Student: How does a binder grip a helical surface where small hydrophobic patches lie among charged side chains? The target is an orphan protein from Gammaproteobacteria, and the starting design is an 86-residue minibinder.

Target: MKSYNTIAERIEILQSRIEAYKDEIEVLKAEPKSDNERIIFKFIETGSTGKTKDYVRGLGIKSSRDSLYSSGDVTKLIKDGATDISPALLEIARVLASARNKNGPSC

Starting binder: SNLERKLLKLLKRAEEVEKRAPKQAKQYFKEFKKMLKFLLLYAKDPKEAKEMIRRIARRMRRAMPRLPKSVRKELREIIKELEKLA

The two are predicted to dock like this:
């Protein structure tokens, strides 16, 4: 660390974090623009691929193979993404999914 | 943290290039800055940060050829510096 005003630097970091939180709020307040975004929003809300797949099934949405939507399909959507999902929304979901994997089953 | 300082520096560099960029490039910079700000929120876990950095860099490189040559060189340097953090 160089000898300069660390208070000003700390304020800049905090201000940048405030802007980032505001951007995240805007992303989360937006209306989903596709079925894939609806699925991602539900995962963010519930933190659970199982609850998310139950929601998706209740909507009548099928997998890309025209089969019953599964927890694995939710995981794959978060991992692979899709062109009809906002990149910012997808990154939020990916961070949440990764945090849960760290606390996931030890088998 | 050291990662946060480096990310803030890259954000400031992106803002400087944006000031000189034509209107057609403004949306690219808006997206890029948004992604760098999300990194600031989530940079605390090095593994997650590295994965996110790689995805952001790949996305920004893929979109870069649509930009005027006048800003591409400096953007390429910013993306290179971002990739070094992964």
């Amino acid at each position: 660390m160089k000898s300069y005003n660390t208070i000003a630097e700390r304020i800049e970091i905090l201000q940048s974090r405030i802007e980032a939180y505001k951007d995240e709020i805007e992303v989360l307040k937006a209306e989903p623009k596709s079925d894939n975004e609806r699925i991602i929003f539900k995962f963010i809300e519930t933190g659970s691929t199982g609850k998310t797949k139950d929601y998706v099934r209740g909507l009548g949405i099928k997998s890309s193979r025209d089969s019953l939507y599964s927890s694995g399909d939710v995981t794959k959507l978060i991992k692979d993404g899709a062109t009809d999902i906002s990149p910012a929304l997808l990154e939020i979901a990916r961070v949440l999914a990764s945090a849960r994997n760290k606390n996931g089953p030890s088998c | 943290s050291n990662l946060e300082r480096k990310l803030l520096k890259l954000l400031k560099r992106a803002e400087e290039v944006e000031k000189r960029a034509p209107k057609q490039a403004k949306q690219y910079f808006k997206e890029f800055k948004k992604m760098l700000k999300f990194l600031l929120l989530y940079a605390k876990d090095p593994k997650e940060a590295k994965e996110m950095i790689r995805r952001i860099a790949r996305r920004m490189r893929r979109a870069m050829p649509r930009l005027p040559k006048s800003v591409r060189k400096e953007l390429r340097e910013i993306i290179k510096e971002l990739e070094k953090l992964a």

Tutor: It has to cover those patches while leaving polar groups with partners or access to water. The structures here are computed rather than measured, as is every verdict on whether binding rises, falls or holds.

Student: Take the binder substitution F38Y. Phe38, on helix 2, rests against target Asp23, Glu24 and Ala88. What does a hydroxyl do?

Tutor: The variant ranks lower, so the starting design remains the current lead. No reliable binding arrangement emerges, which leaves the cause unclear.

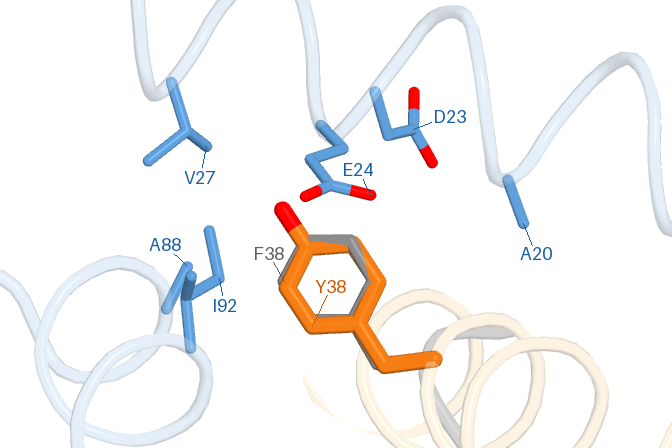
F38Y near target Asp23, Glu24 and Ala88, with the old side chain gray, the new one orange and target residues blue. Dashes in these pictures mark polar contacts in a single prediction; the description keeps to bonds found in a majority of the models.

Student: What about K34F? Lys34, also on helix 2, only grazes target Asp23 and Ala88.

Tutor: Predicted affinity rises sharply, and this becomes the current lead. Phe34 lies against target Asp23, Val27 and Ala88, probably covering a nonpolar patch that suits lysine poorly. Binder Phe38 also shifts toward target Glu91 and Val95.

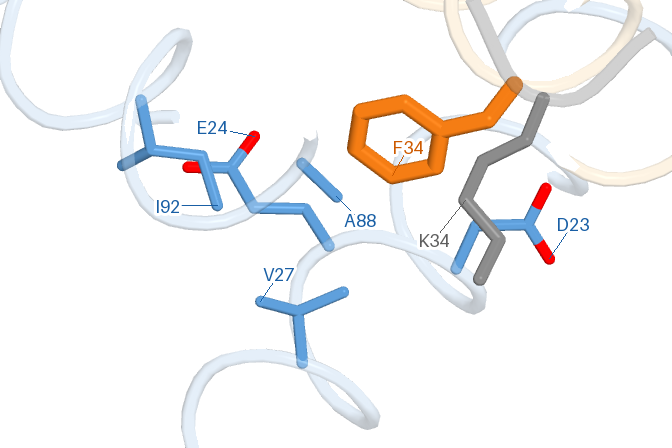
K34F beside target Asp23, Val27 and Ala88.

Student: And F34L, M35E and K47V together? Phe34 covers that patch, Met35 meets target Pro87 and Glu91, and Lys47, on helix 3, has no lasting contact.

Tutor: That ranks far worse, and its placement is uncertain. Leucine may fill less of the patch, and target Glu91 may repel the new glutamate, but the effects cannot be separated.

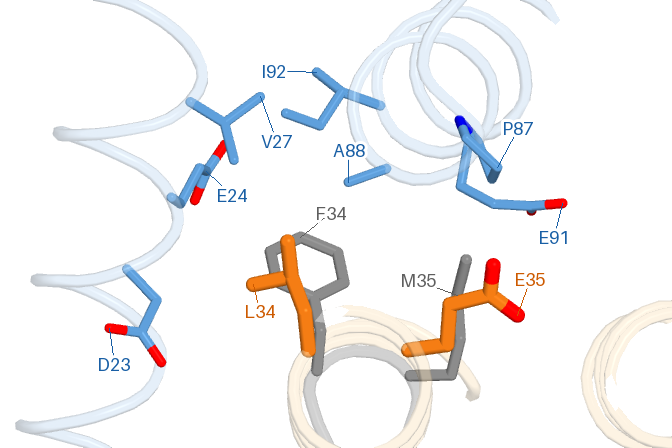
F34L and M35E near target Val27, Pro87 and Glu91.

Student: How do E4Q, K37Q and R59A fare? On the target, Glu4 reaches Ile13 and pairs with Arg17, Lys37 reaches Ala20 and pairs with Asp23, and Arg59 touches Pro87.

Tutor: The variant scores far below the current lead, with no dependable pose. Removing salt bridges from binder helices 1 and 2 while trimming helix 3 plausibly costs too much at once.

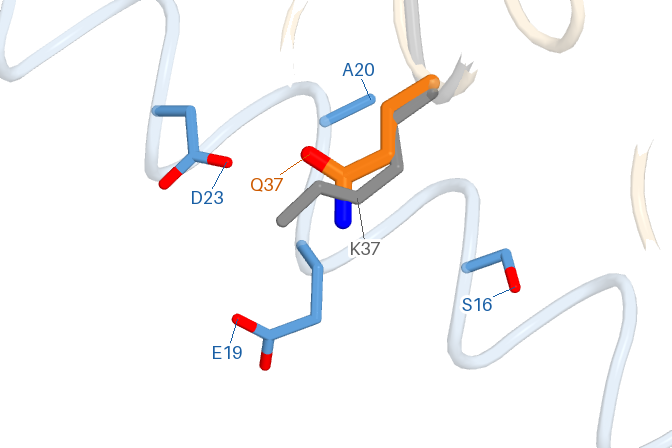
K37Q near target Glu19, Ala20 and Asp23.

Student: Consider F34Y, F38P and L40E, all on helix 2. Phe34 covers the target's Val27 patch, Phe38 contacts target Glu91, Ile92 and Val95, and Leu40 brushes target Ser16 and Arg17.

Tutor: It is expected to be a much weaker binder and cannot be placed with confidence. Proline inside a helix is a natural suspect, since it disrupts backbone hydrogen bonding, though the other substitutions may contribute.

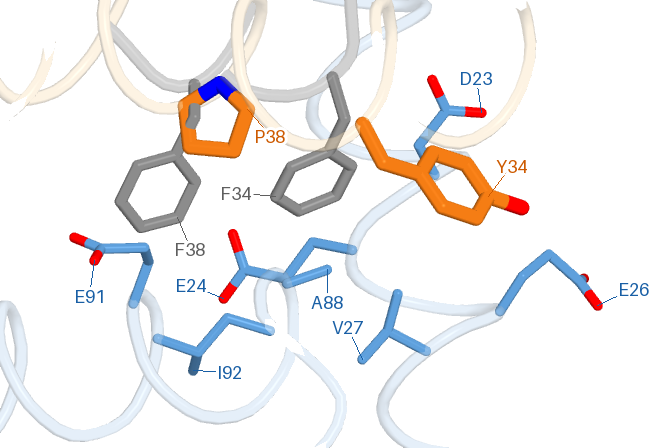
F34Y and F38P near target Val27, Glu91 and Ile92.

Student: What of L8I, where helix 1's Leu8 leans on target Glu12?

Tutor: It ranks about the same and is not kept. Ile8 touches target Glu12, Ile13 and Ser16, so broader contact need not bring a gain.

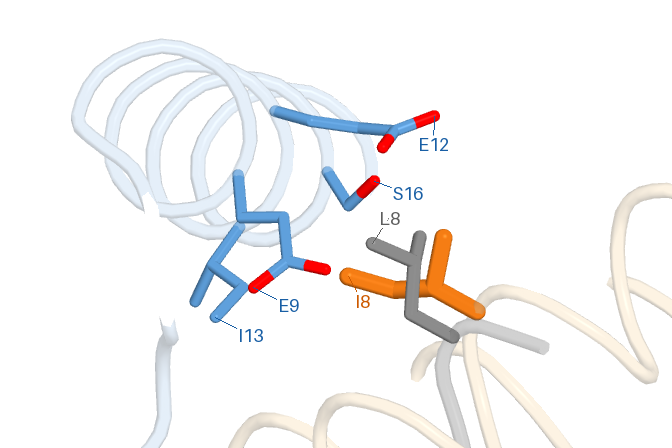
L8I beside target Glu12, Ile13 and Ser16.

Student: And R55N? Arg55, on helix 3, lies against target Arg94, a like charge.

Tutor: Predicted affinity falls steeply. Asn55 makes no persistent contact. Perhaps arginine's reach and packing outweigh the repulsion, but the contacts do not fully explain so large a loss.

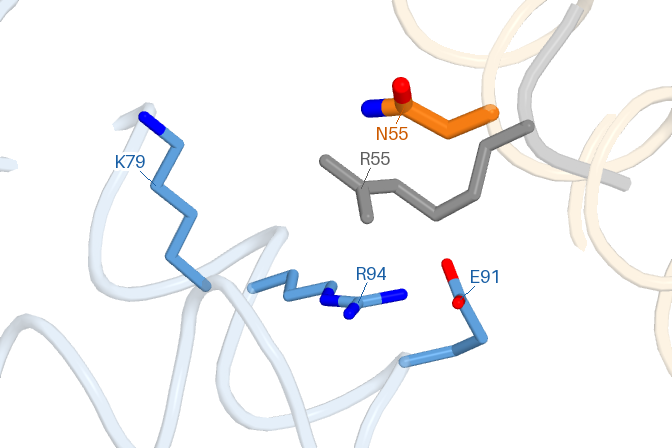
R55N near target Glu91 and Arg94.

Student: What happens with E31N, F38Y and E48R? Glu31 touches target Pro87, Phe38 meets target Glu91, Ile92 and Val95, and Glu48 just reaches target Ser98.

Tutor: This ranks higher and becomes the current lead. Asn31 stays on Pro87, Arg48 contacts Val95, and Tyr38 retains Ile92 and Val95 while hydrogen bonding to target Glu24, replacing binder Tyr42 there. Binder Glu51 gains a hydrogen bond to Ser98. Since F38Y alone ranks lower in the starting design, any benefit from it probably depends on its neighbors.

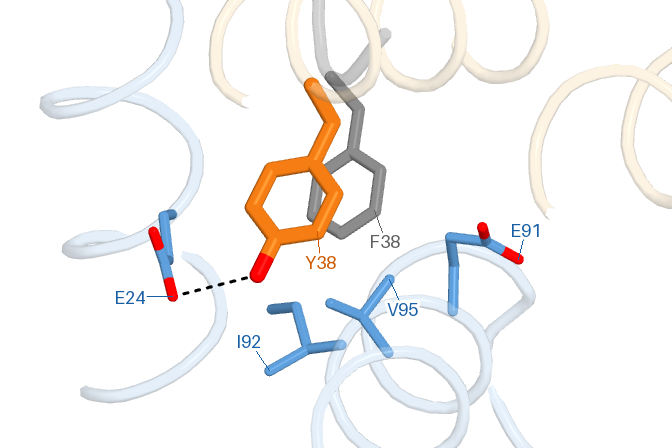
F38Y among target Glu24, Ile92 and Val95.

Student: Back on helix 1, what about E4L, R5Q and K9L? Glu4 touches target Ile13 and pairs with Arg17, Arg5 rests on target Glu9, and Lys9 has no regular partner.

Tutor: The variant ranks worse. Leu4 keeps the Ile13 contact without the salt bridge, and Gln5 hydrogen bonds to target Asn5. Losing charges that complement the target may be the cost, though no single substitution is isolated.

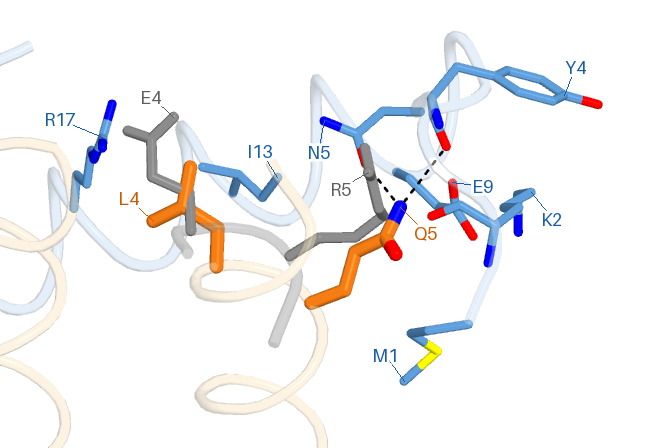
R5Q and E4L near target Asn5, Glu9, Ile13 and Arg17.

Student: And L8V, K26E and A63H? Leu8 touches target Glu12, while Lys26 on helix 2 and Ala63 on helix 3 make no stable contact.

Tutor: This scores above the current lead and replaces it. Val8 meets target Glu12 and Ile13, and binder Leu40 gains target Arg17. Glu26 and His63 stay unengaged. Valine may fit better, or the other two may act indirectly through charge or folding.

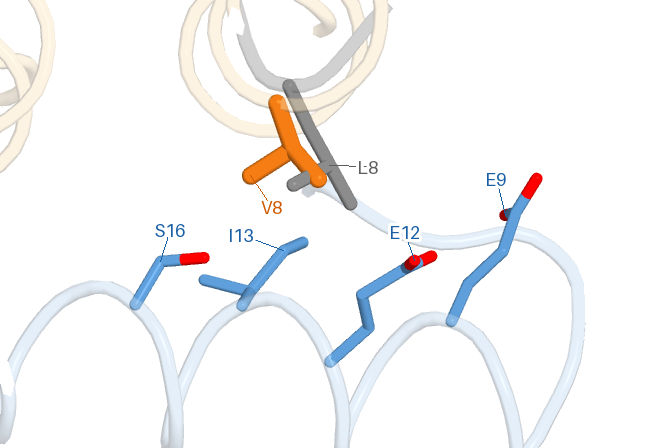
L8V beside target Glu12 and Ile13.

Student: R55K keeps the charge. Arg55 now forms a salt bridge with target Glu91 while lying against target Arg94. How does lysine compare?

Tutor: It ranks lower. Lys55 holds neither contact, suggesting that arginine's longer reach and flat guanidinium group matter beyond charge alone.

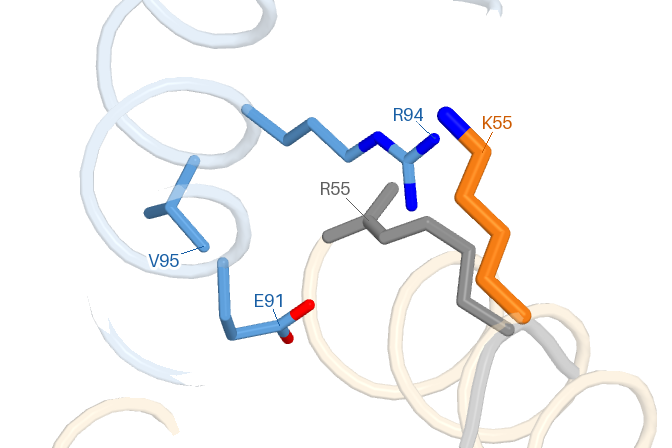
R55K near target Glu91 and Arg94.

Student: What about E4S? In the current lead, Glu4 touches just target Ile13.

Tutor: Predicted affinity is essentially unchanged, and Glu4 stays. Ser4 also reaches Ile13, so the acid appears dispensable in this background.

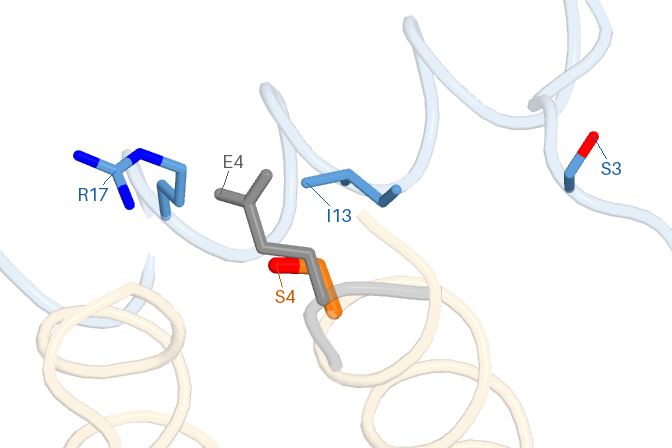
E4S near target Ile13 and Arg17.

Student: Suppose E4N, R5E and F34M come together. Glu4 meets target Ile13, Arg5 meets target Glu9, and Phe34 covers target Asp23, Val27, Ala88 and Ile92.

Tutor: That ranks far lower. Asn4 gains a hydrogen bond to target Arg17, but Glu5 puts a negative charge beside target Glu9. Met34 loses Val27 and Ile92, and binder Tyr38 loses its bond to target Glu24. Repulsion and poorer packing may both contribute.

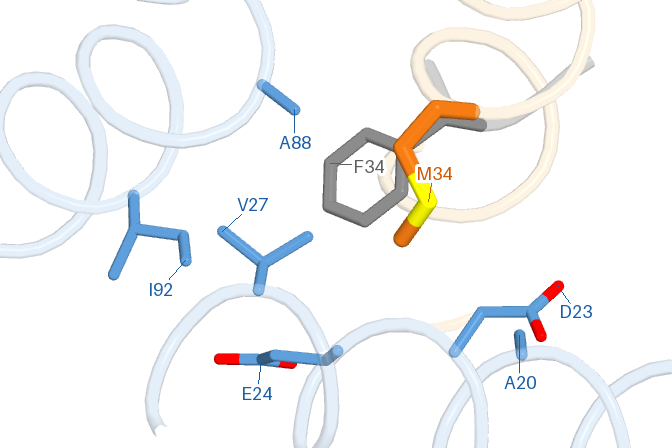
F34M among target Asp23, Val27, Ala88 and Ile92.

Student: How about V8Y, R55K and R59W? Val8 touches target Glu12 and Ile13, Arg55 engages target Glu91 and Arg94, and Arg59 rests on target Pro87.

Tutor: It is expected to be a weaker binder. Tyr8 adds a hydrogen bond to Glu12 and Trp59 keeps Pro87, but Lys55 again disengages. That likely contributes, since R55K alone also ranks lower.

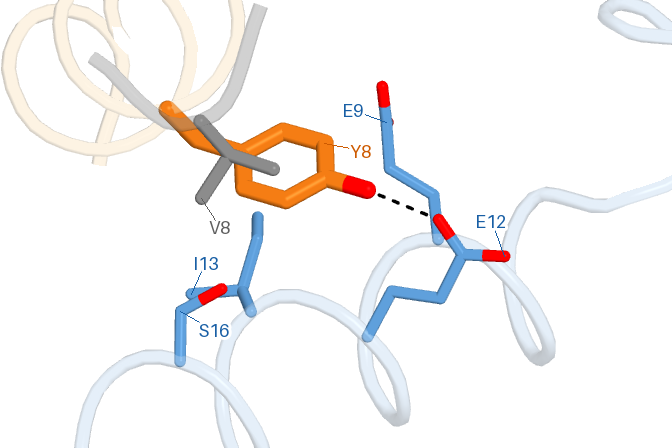
V8Y beside target Glu12 and Ile13.

Student: And K12R, M35V and R55N? Lys12 pairs with target Glu12, Met35 touches target Pro87, and Arg55 has the same partners.

Tutor: This scores below the current lead. Arg12 preserves the salt bridge and hydrogen bonds to target Ser16, Val35 meets target Glu91, and Asn55 loses contact. Binder Arg59 leaves Pro87 to pair with Glu91, perhaps partly making up for the missing Arg55.

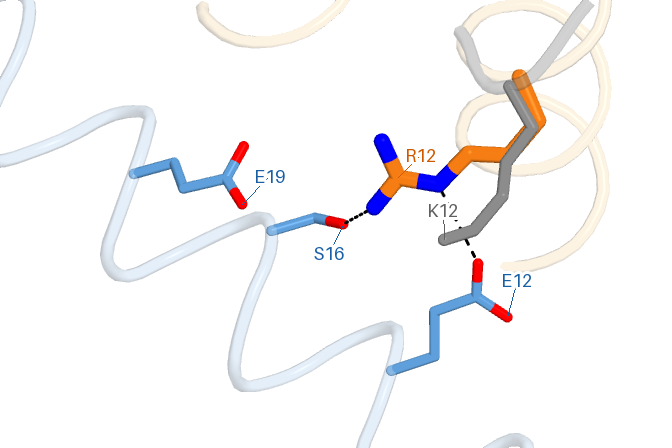
K12R near target Glu12 and Ser16.

Student: What do K9R, N31Y and F34H do? Lys9 is unengaged, Asn31 touches target Pro87, and Phe34 covers target Asp23, Val27, Ala88 and Ile92.

Tutor: Predicted affinity falls a long way. Arg9 remains unengaged and Tyr31 keeps Pro87, but His34 loses Val27 and Ile92, and binder Tyr38 loses its bond to target Glu24. A smaller, more polar ring probably suits this patch poorly.

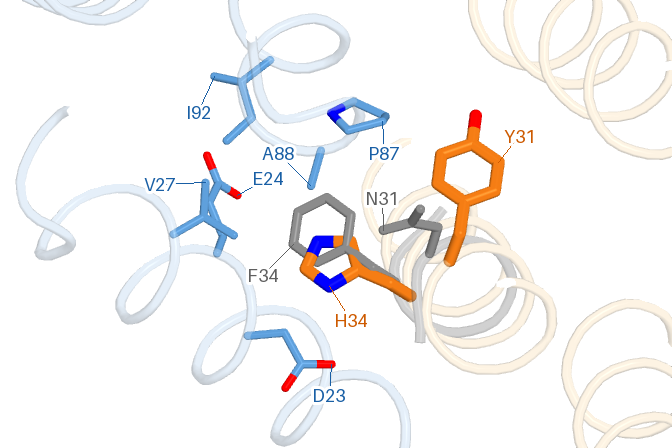
F34H and N31Y near target Val27, Pro87 and Ile92.

Student: And R5M, where Arg5 lies along target Glu9?

Tutor: It ranks about level and is not adopted. Met5 touches target Glu9 and Ile13, so a long neutral side chain seems an adequate replacement.

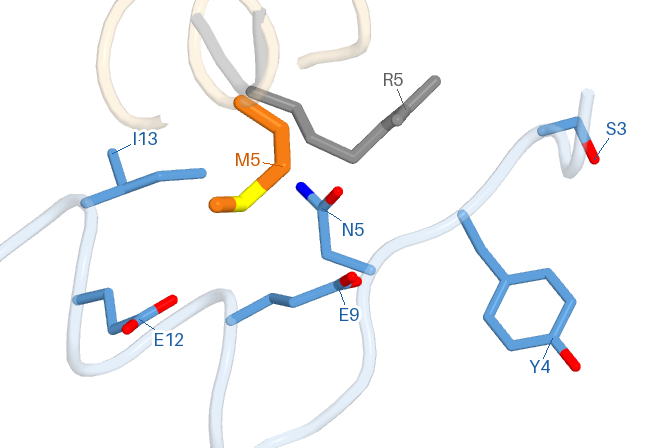
R5M beside target Glu9 and Ile13.

Student: Which design ranks best overall?

Tutor: The one carrying L8V, K26E, E31N, K34F, F38Y, E48R and A63H. It ranks far above the start, with a confidently predicted interface.

Final binder: SNLERKLVKLLKRAEEVEKRAPKQAEQYFKNFKFMLKYLLLYAKDPKRAKEMIRRIARRMRRHMPRLPKSVRKELREIIKELEKLA

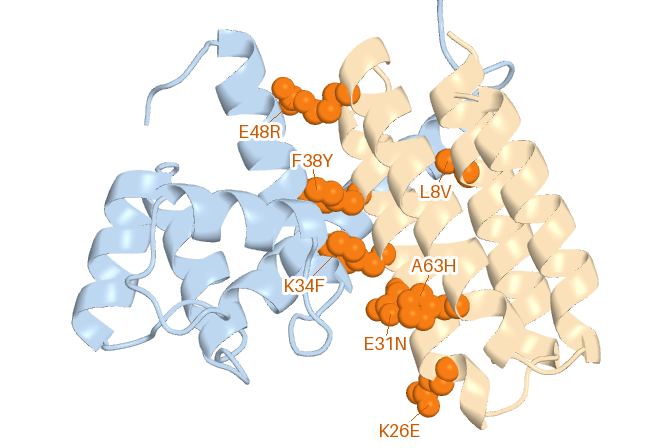
The final complex, with the target pale blue, the binder pale orange and side chains that differ from the start as orange spheres.

Student: So what does this target want from a binder?

Tutor: The predictions most clearly favor phenylalanine at binder position 34, over target Val27, Ala88 and Ile92, and arginine at 55, beside target Glu91 and Arg94. Alongside Phe34, Asn31 and Arg48, they accommodate Tyr38, whose ring covers target Ile92 and Val95 while its hydroxyl meets Glu24.

Binder Leu41, Tyr42 and Met52 add nonpolar packing. Around them, salt bridges join Lys12 to target Glu12, Lys37 to target Glu19 and Asp23, and Asp45 to target Lys102, though none of these binder residues is tested alone. Helix 1 is more tolerant, accepting serine at 4, methionine at 5, and isoleucine or valine at 8.

The predictions disfavor lysine or asparagine at 55. With less certainty, because these substitutions come in groups, they also argue against replacing Phe34, putting proline in helix 2, placing acids beside target acids, and stripping several complementary charges at once.